Substitutions in a minibinder designed against GldH

The target is the gliding motility lipoprotein GldH from Pedobacter.

Target sequence: MRNSLKGLIILLALFMQACTDNAIIDTFEATKNGNWSYDKPLRAQVDIQDTNMPYHIYINFRHTDDYKYTNVWVRVSFTDPDNKKTVQREEFQLAKPDGEWLGKGSGNLYTYQLIFKENYRFPKKGKYSFVIEQNMRDNPLKAVSDIGLRIEPAH

Starting binder sequence: MSLSRREQRRAKARLRRALEADVRARGLDPADYEFEAELRPGGRALVIVYPRDARKPLYRFEVPPE

All structures and binding effects described here are predicted by computation and have not been measured.

The first candidate, Y50M, is predicted to impair binding severely. Y50, on the binder's second strand, lies against target R137, and with methionine no reliable complex emerges. An aromatic ring offers arginine a flat face that a flexible chain probably cannot replace. The starting design remains the current lead.

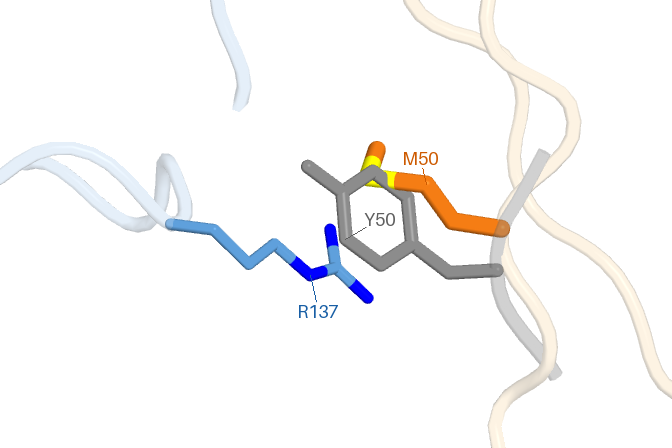
Y50M is overlaid on the earlier design's pose near target R137, with the old side chain gray, the new one orange and target residues blue. Throughout, dashed lines are the polar contacts of just the one model drawn; the discussion ignores those that don't recur across predictions.

With E36I, on the binder's first strand, predicted affinity increases. The glutamate touches target Y69, M136 and R137, forming a salt bridge with R137 and a hydrogen bond to its backbone. Isoleucine gives up those polar bonds but keeps the same neighbors. A nonpolar side chain that favors strands may suit this ring and methionine better than a charged one. E36I becomes the current lead.

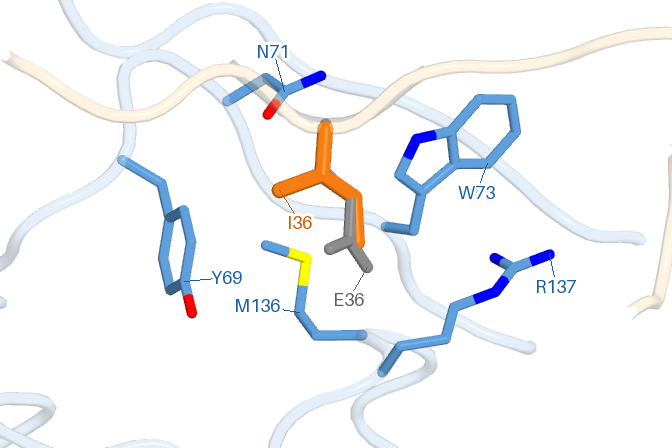
E36I is shown with target Y69, N71, W73, M136 and R137.

E38R comes out far behind in the prediction. The glutamate, further along the first strand, rests on target Y69, whereas the arginine variant has no dependable binding mode. Reversing the charge near target K68 may cause repulsion. The substitution is dropped.

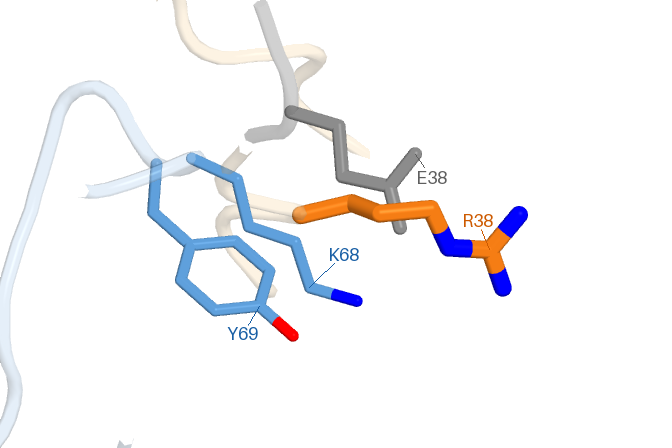
E38R is overlaid on the earlier design's pose beside target K68 and Y69.

The combination S4F+I36L is expected to hurt binding. On the binder's helix, S4 hydrogen-bonds to the backbone of target L102, while phenylalanine instead leans on L102 and Y112. Leucine at position 36 touches the same target residues as isoleucine. Binder R5, Q8 and A37 gain hydrogen bonds to target Y58, Q93 and T70, respectively, without rescuing the candidate. Either substitution could be responsible, and neither is kept.

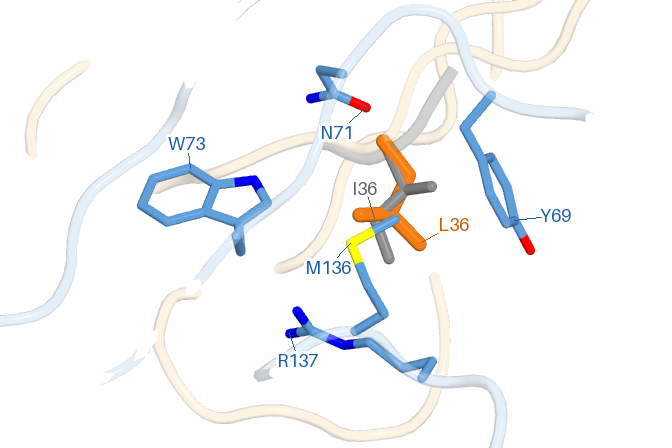
I36L is shown among target Y69, N71, W73, M136 and R137.

Predicted affinity decreases sharply with D53N. This binder loop residue forms a salt bridge with target R89, and the amide variant yields no credible complex. Because asparagine nearly preserves the shape, the negative charge is probably what matters. D53 stays.

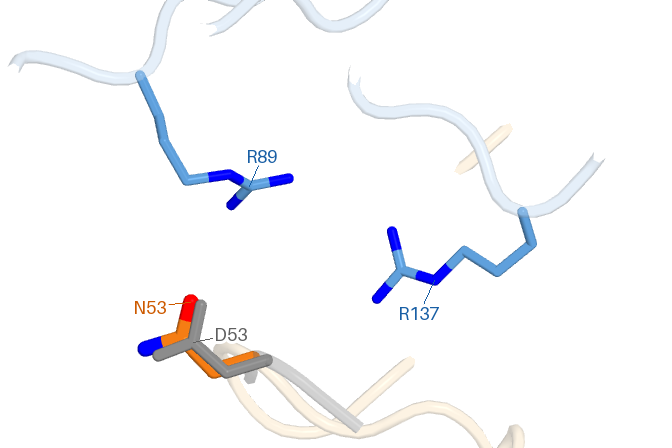
D53N is shown near target R89 and R137.

I36G is predicted to impair binding greatly. Glycine removes the side chain that meets target Y69, M136 and R137, and the binder can no longer be placed with confidence. Lost packing and a more flexible strand could both contribute. The current lead keeps I36.

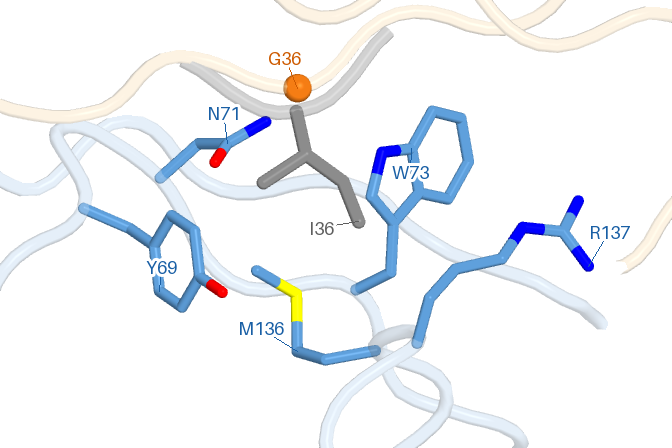
I36G is shown with target Y69, N71, W73, M136 and R137.

E34V falls well behind the current lead in the prediction. On the binder's first strand, E34 lies against target W73 and forms salt bridges with R89 and R137. No trustworthy arrangement is found with valine, which cannot pair with either arginine. Unlike position 36, this site seems to need its acid, and E34 is retained.

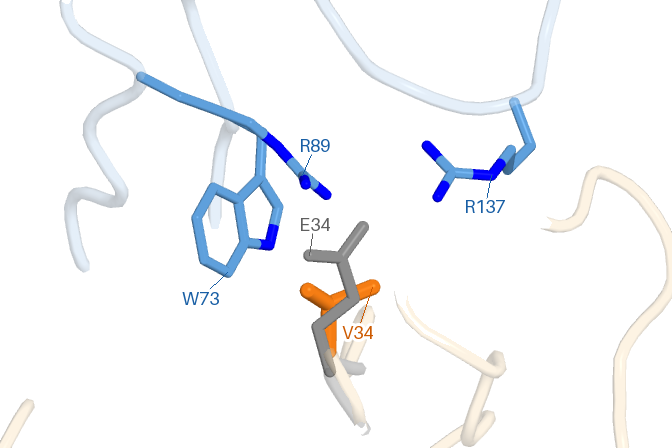
E34V is shown beside target W73, R89 and R137.

Y50D is expected to hurt binding badly. Aspartate could in principle attract target R137, which the tyrosine touches, but the modelled complex becomes unreliable. Together with Y50M, this suggests that the ring's size and shape matter, either for meeting R137 or for supporting the binder's own fold. Y50 stays.

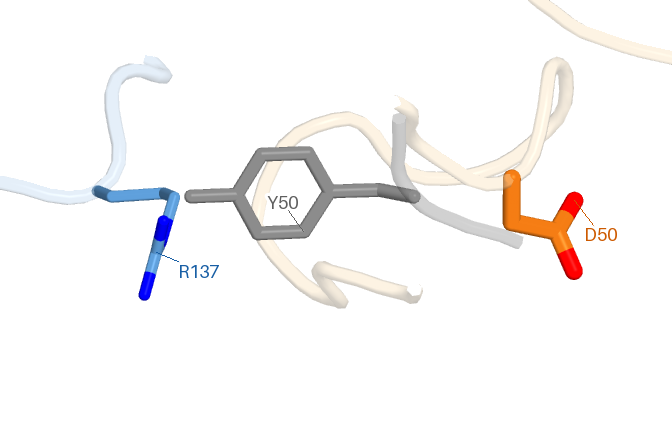
Y50D is shown near target R137.

With I36V, predicted affinity decreases. Valine still touches target Y69 and M136 but no longer reaches R137. It shares isoleucine's branching and preference for strands, so the missing carbon is the likely cause. The current lead is unchanged.

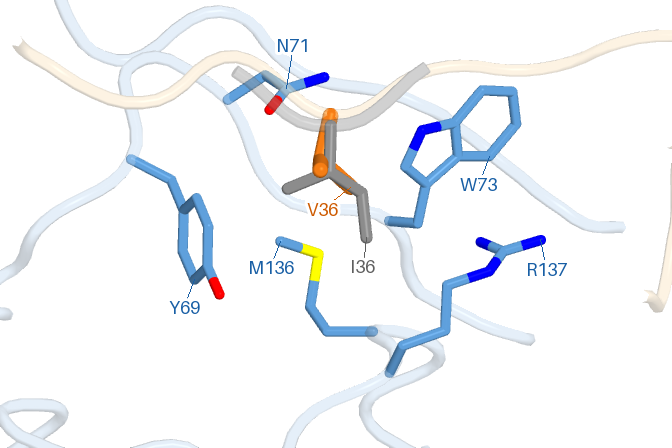
I36V is shown among target Y69, N71, W73, M136 and R137.

R5F leaves predicted binding essentially unchanged. R5, on the binder's helix, touches target I115 and forms a salt bridge with E118. Phenylalanine loses the charge pair but contacts H56, Y58, I115 and E118. Elsewhere, binder R16 pairs with target E91, and binder A37 and G43 gain backbone hydrogen bonds to target T70 and D98, while binder L39 loses side-chain contact with target K68. These gains and losses appear to cancel, and R5 is kept.

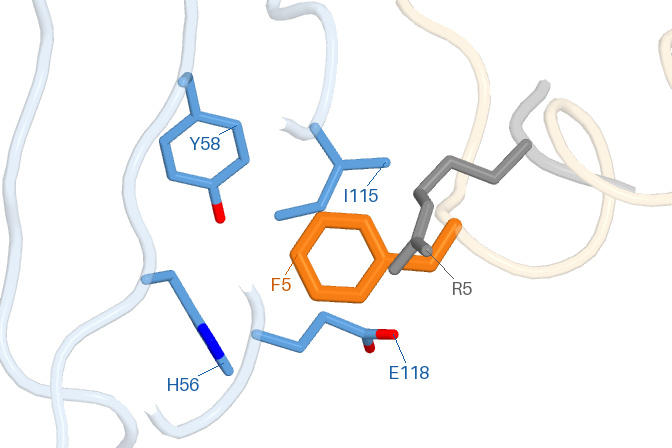
R5F is shown with target H56, Y58, I115 and E118.

A37F is predicted to impair binding markedly. The backbone of binder A37 hydrogen-bonds to the backbone of target T70 and to N71, and the small residue fits against T70. Phenylalanine gives no convincing complex, perhaps because its rigid ring crowds the place where the chains pair. It is not adopted.

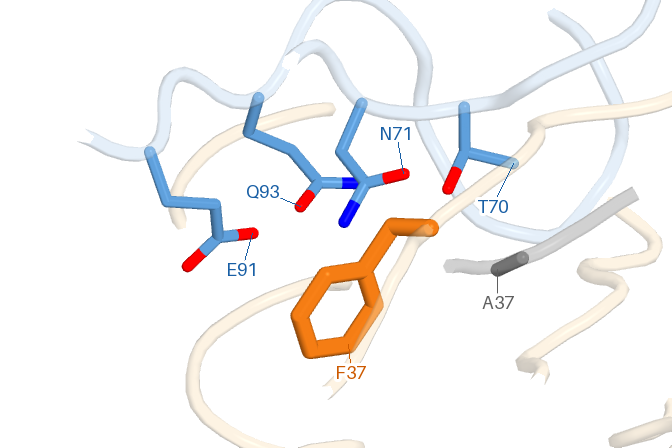
A37F is overlaid on the earlier design's pose near target T70, N71, E91 and Q93.

Q8R comes out ahead in the prediction. The glutamine, on the binder's helix, touches target L102. Arginine keeps that contact and also reaches Q93, while neighboring binder E7 comes to rest on L102. The longer side chain may cover this partly polar, partly nonpolar surface more fully. The current lead is now E36I+Q8R.

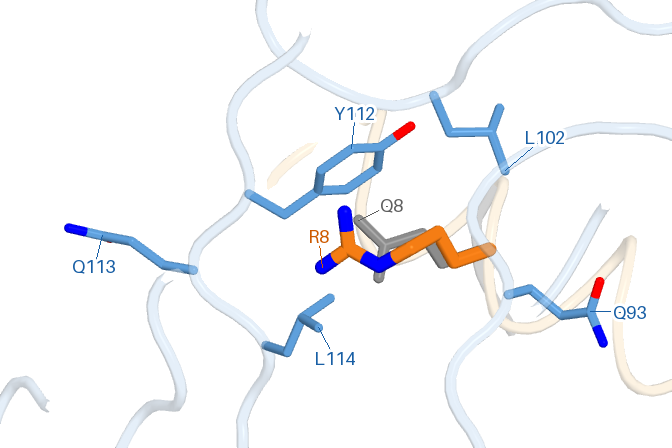
Q8R is shown with target Q93, L102, Y112, Q113 and L114.

Applied to this new lead, E38R again brings a steep decrease in predicted affinity. Here E38 forms a salt bridge with target K68 as well as touching Y69, and with arginine the binder's placement is once more uncertain. Trading that attraction for like charges would plausibly be costly. E38 remains.

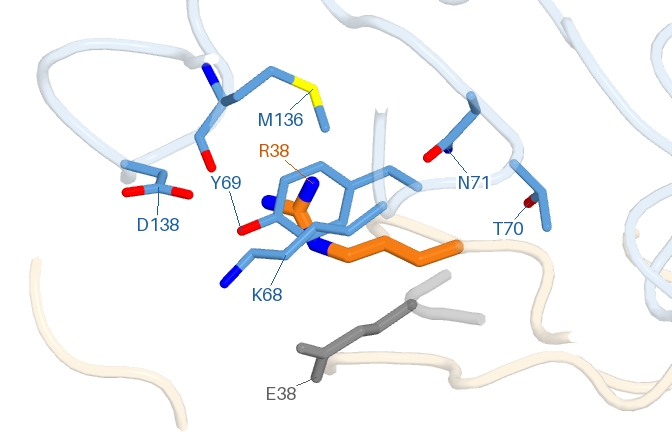
E38R is overlaid on the earlier design's pose among target K68, Y69, T70, N71, M136 and D138.

A37R is expected to hurt binding. Arginine preserves the hydrogen bonds to the target's T70 backbone and to N71 but loses alanine's other contacts with T70, instead touching P97 and bonding to its backbone. Binder P51 and R52 gain contacts with target R137 and R89, respectively. On the helix, however, S4 and E7 part from target L102, and R8 from target Q93. As with phenylalanine, bulk seems to disturb the fit, although a flexible chain may be easier to accommodate. A37 is retained.

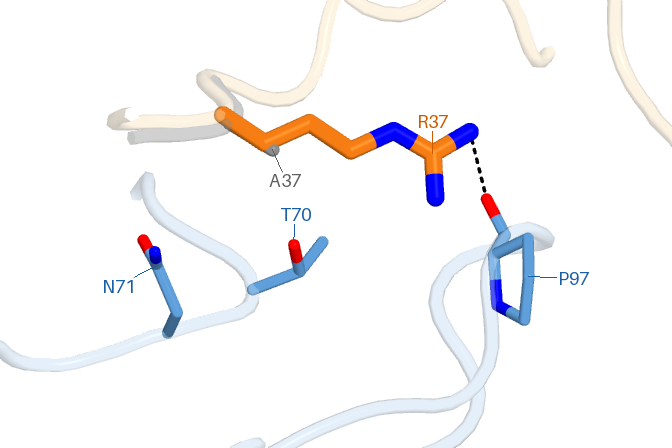
A37R is shown beside target T70, N71 and P97.

F35Q+L39I is predicted to improve binding substantially. Both positions lie on the binder's first strand. Glutamine keeps the backbone hydrogen bonds to target N71 and W73 but loses phenylalanine's contact with E91. Isoleucine keeps leucine's backbone pairing with target K68 and its contacts with K68, T70, G99 and W101, and adds Y69. Binder K12, I36 and D53 also settle against target E91, W73 and R89, respectively. The strand may seat more snugly, but the effect cannot be assigned to either substitution alone. Both enter the current lead.

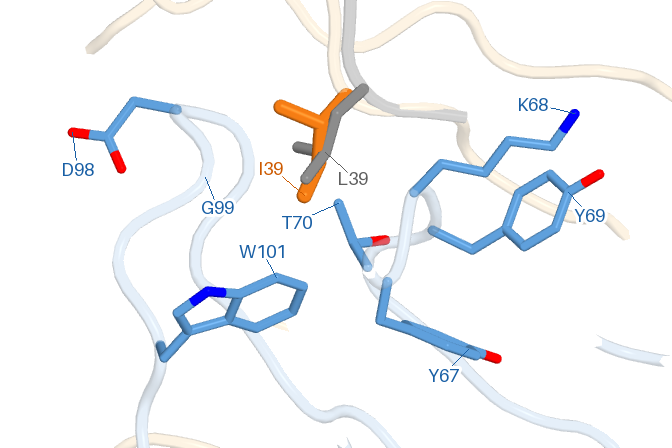
L39I is shown with target Y67, K68, Y69, T70, D98, G99 and W101.

With A45L, predicted affinity decreases greatly. Alanine and leucine at this position on the binder's second strand both touch target P97. In the variant, though, binder L15 loses contact with target P97, I36 with target W73, and A37 with target T70. The larger side chain probably wedges the surfaces apart, and it is discarded.

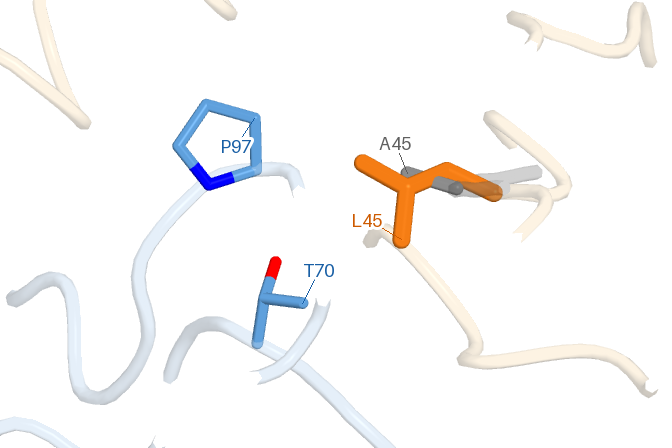
A45L is shown near target T70 and P97.

The best design overall carries Q8R+F35Q+E36I+L39I. It comes out far ahead of the starting design in the prediction, and its interface is modelled with confidence.

Final binder sequence: MSLSRRERRRAKARLRRALEADVRARGLDPADYEQIAEIRPGGRALVIVYPRDARKPLYRFEVPPE

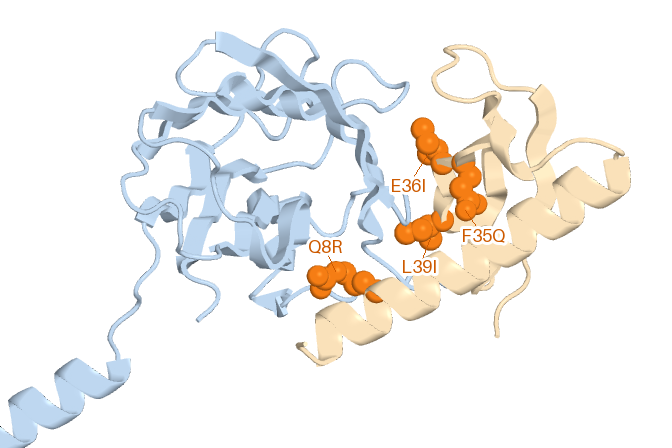
The final complex is shown with the target pale blue, the binder pale orange and the side chains that differ from the start as orange spheres.

The predictions favor a binder whose first strand anchors through backbone hydrogen bonds, from positions 35, 37 and 39 to target K68, T70, N71 and W73. Isoleucine is the best residue tried at position 36, where it covers target Y69, W73, M136 and R137. Q35 and I39 are favored as a pair, with I39 nestled by target T70, G99 and W101. The target's basic residues call for acids at binder positions 34, 38 and 53, facing R89 and R137, K68, and R89, respectively, and for tyrosine at position 50 against R137. On the helix, a long arginine at position 8 suits target Q93 and L102, while position 5 accepts arginine or phenylalanine. The predictions argue against removing or reversing those negative charges, replacing the Y50 ring, shrinking I36, or enlarging the alanines at positions 37 and 45 beside target T70 and P97.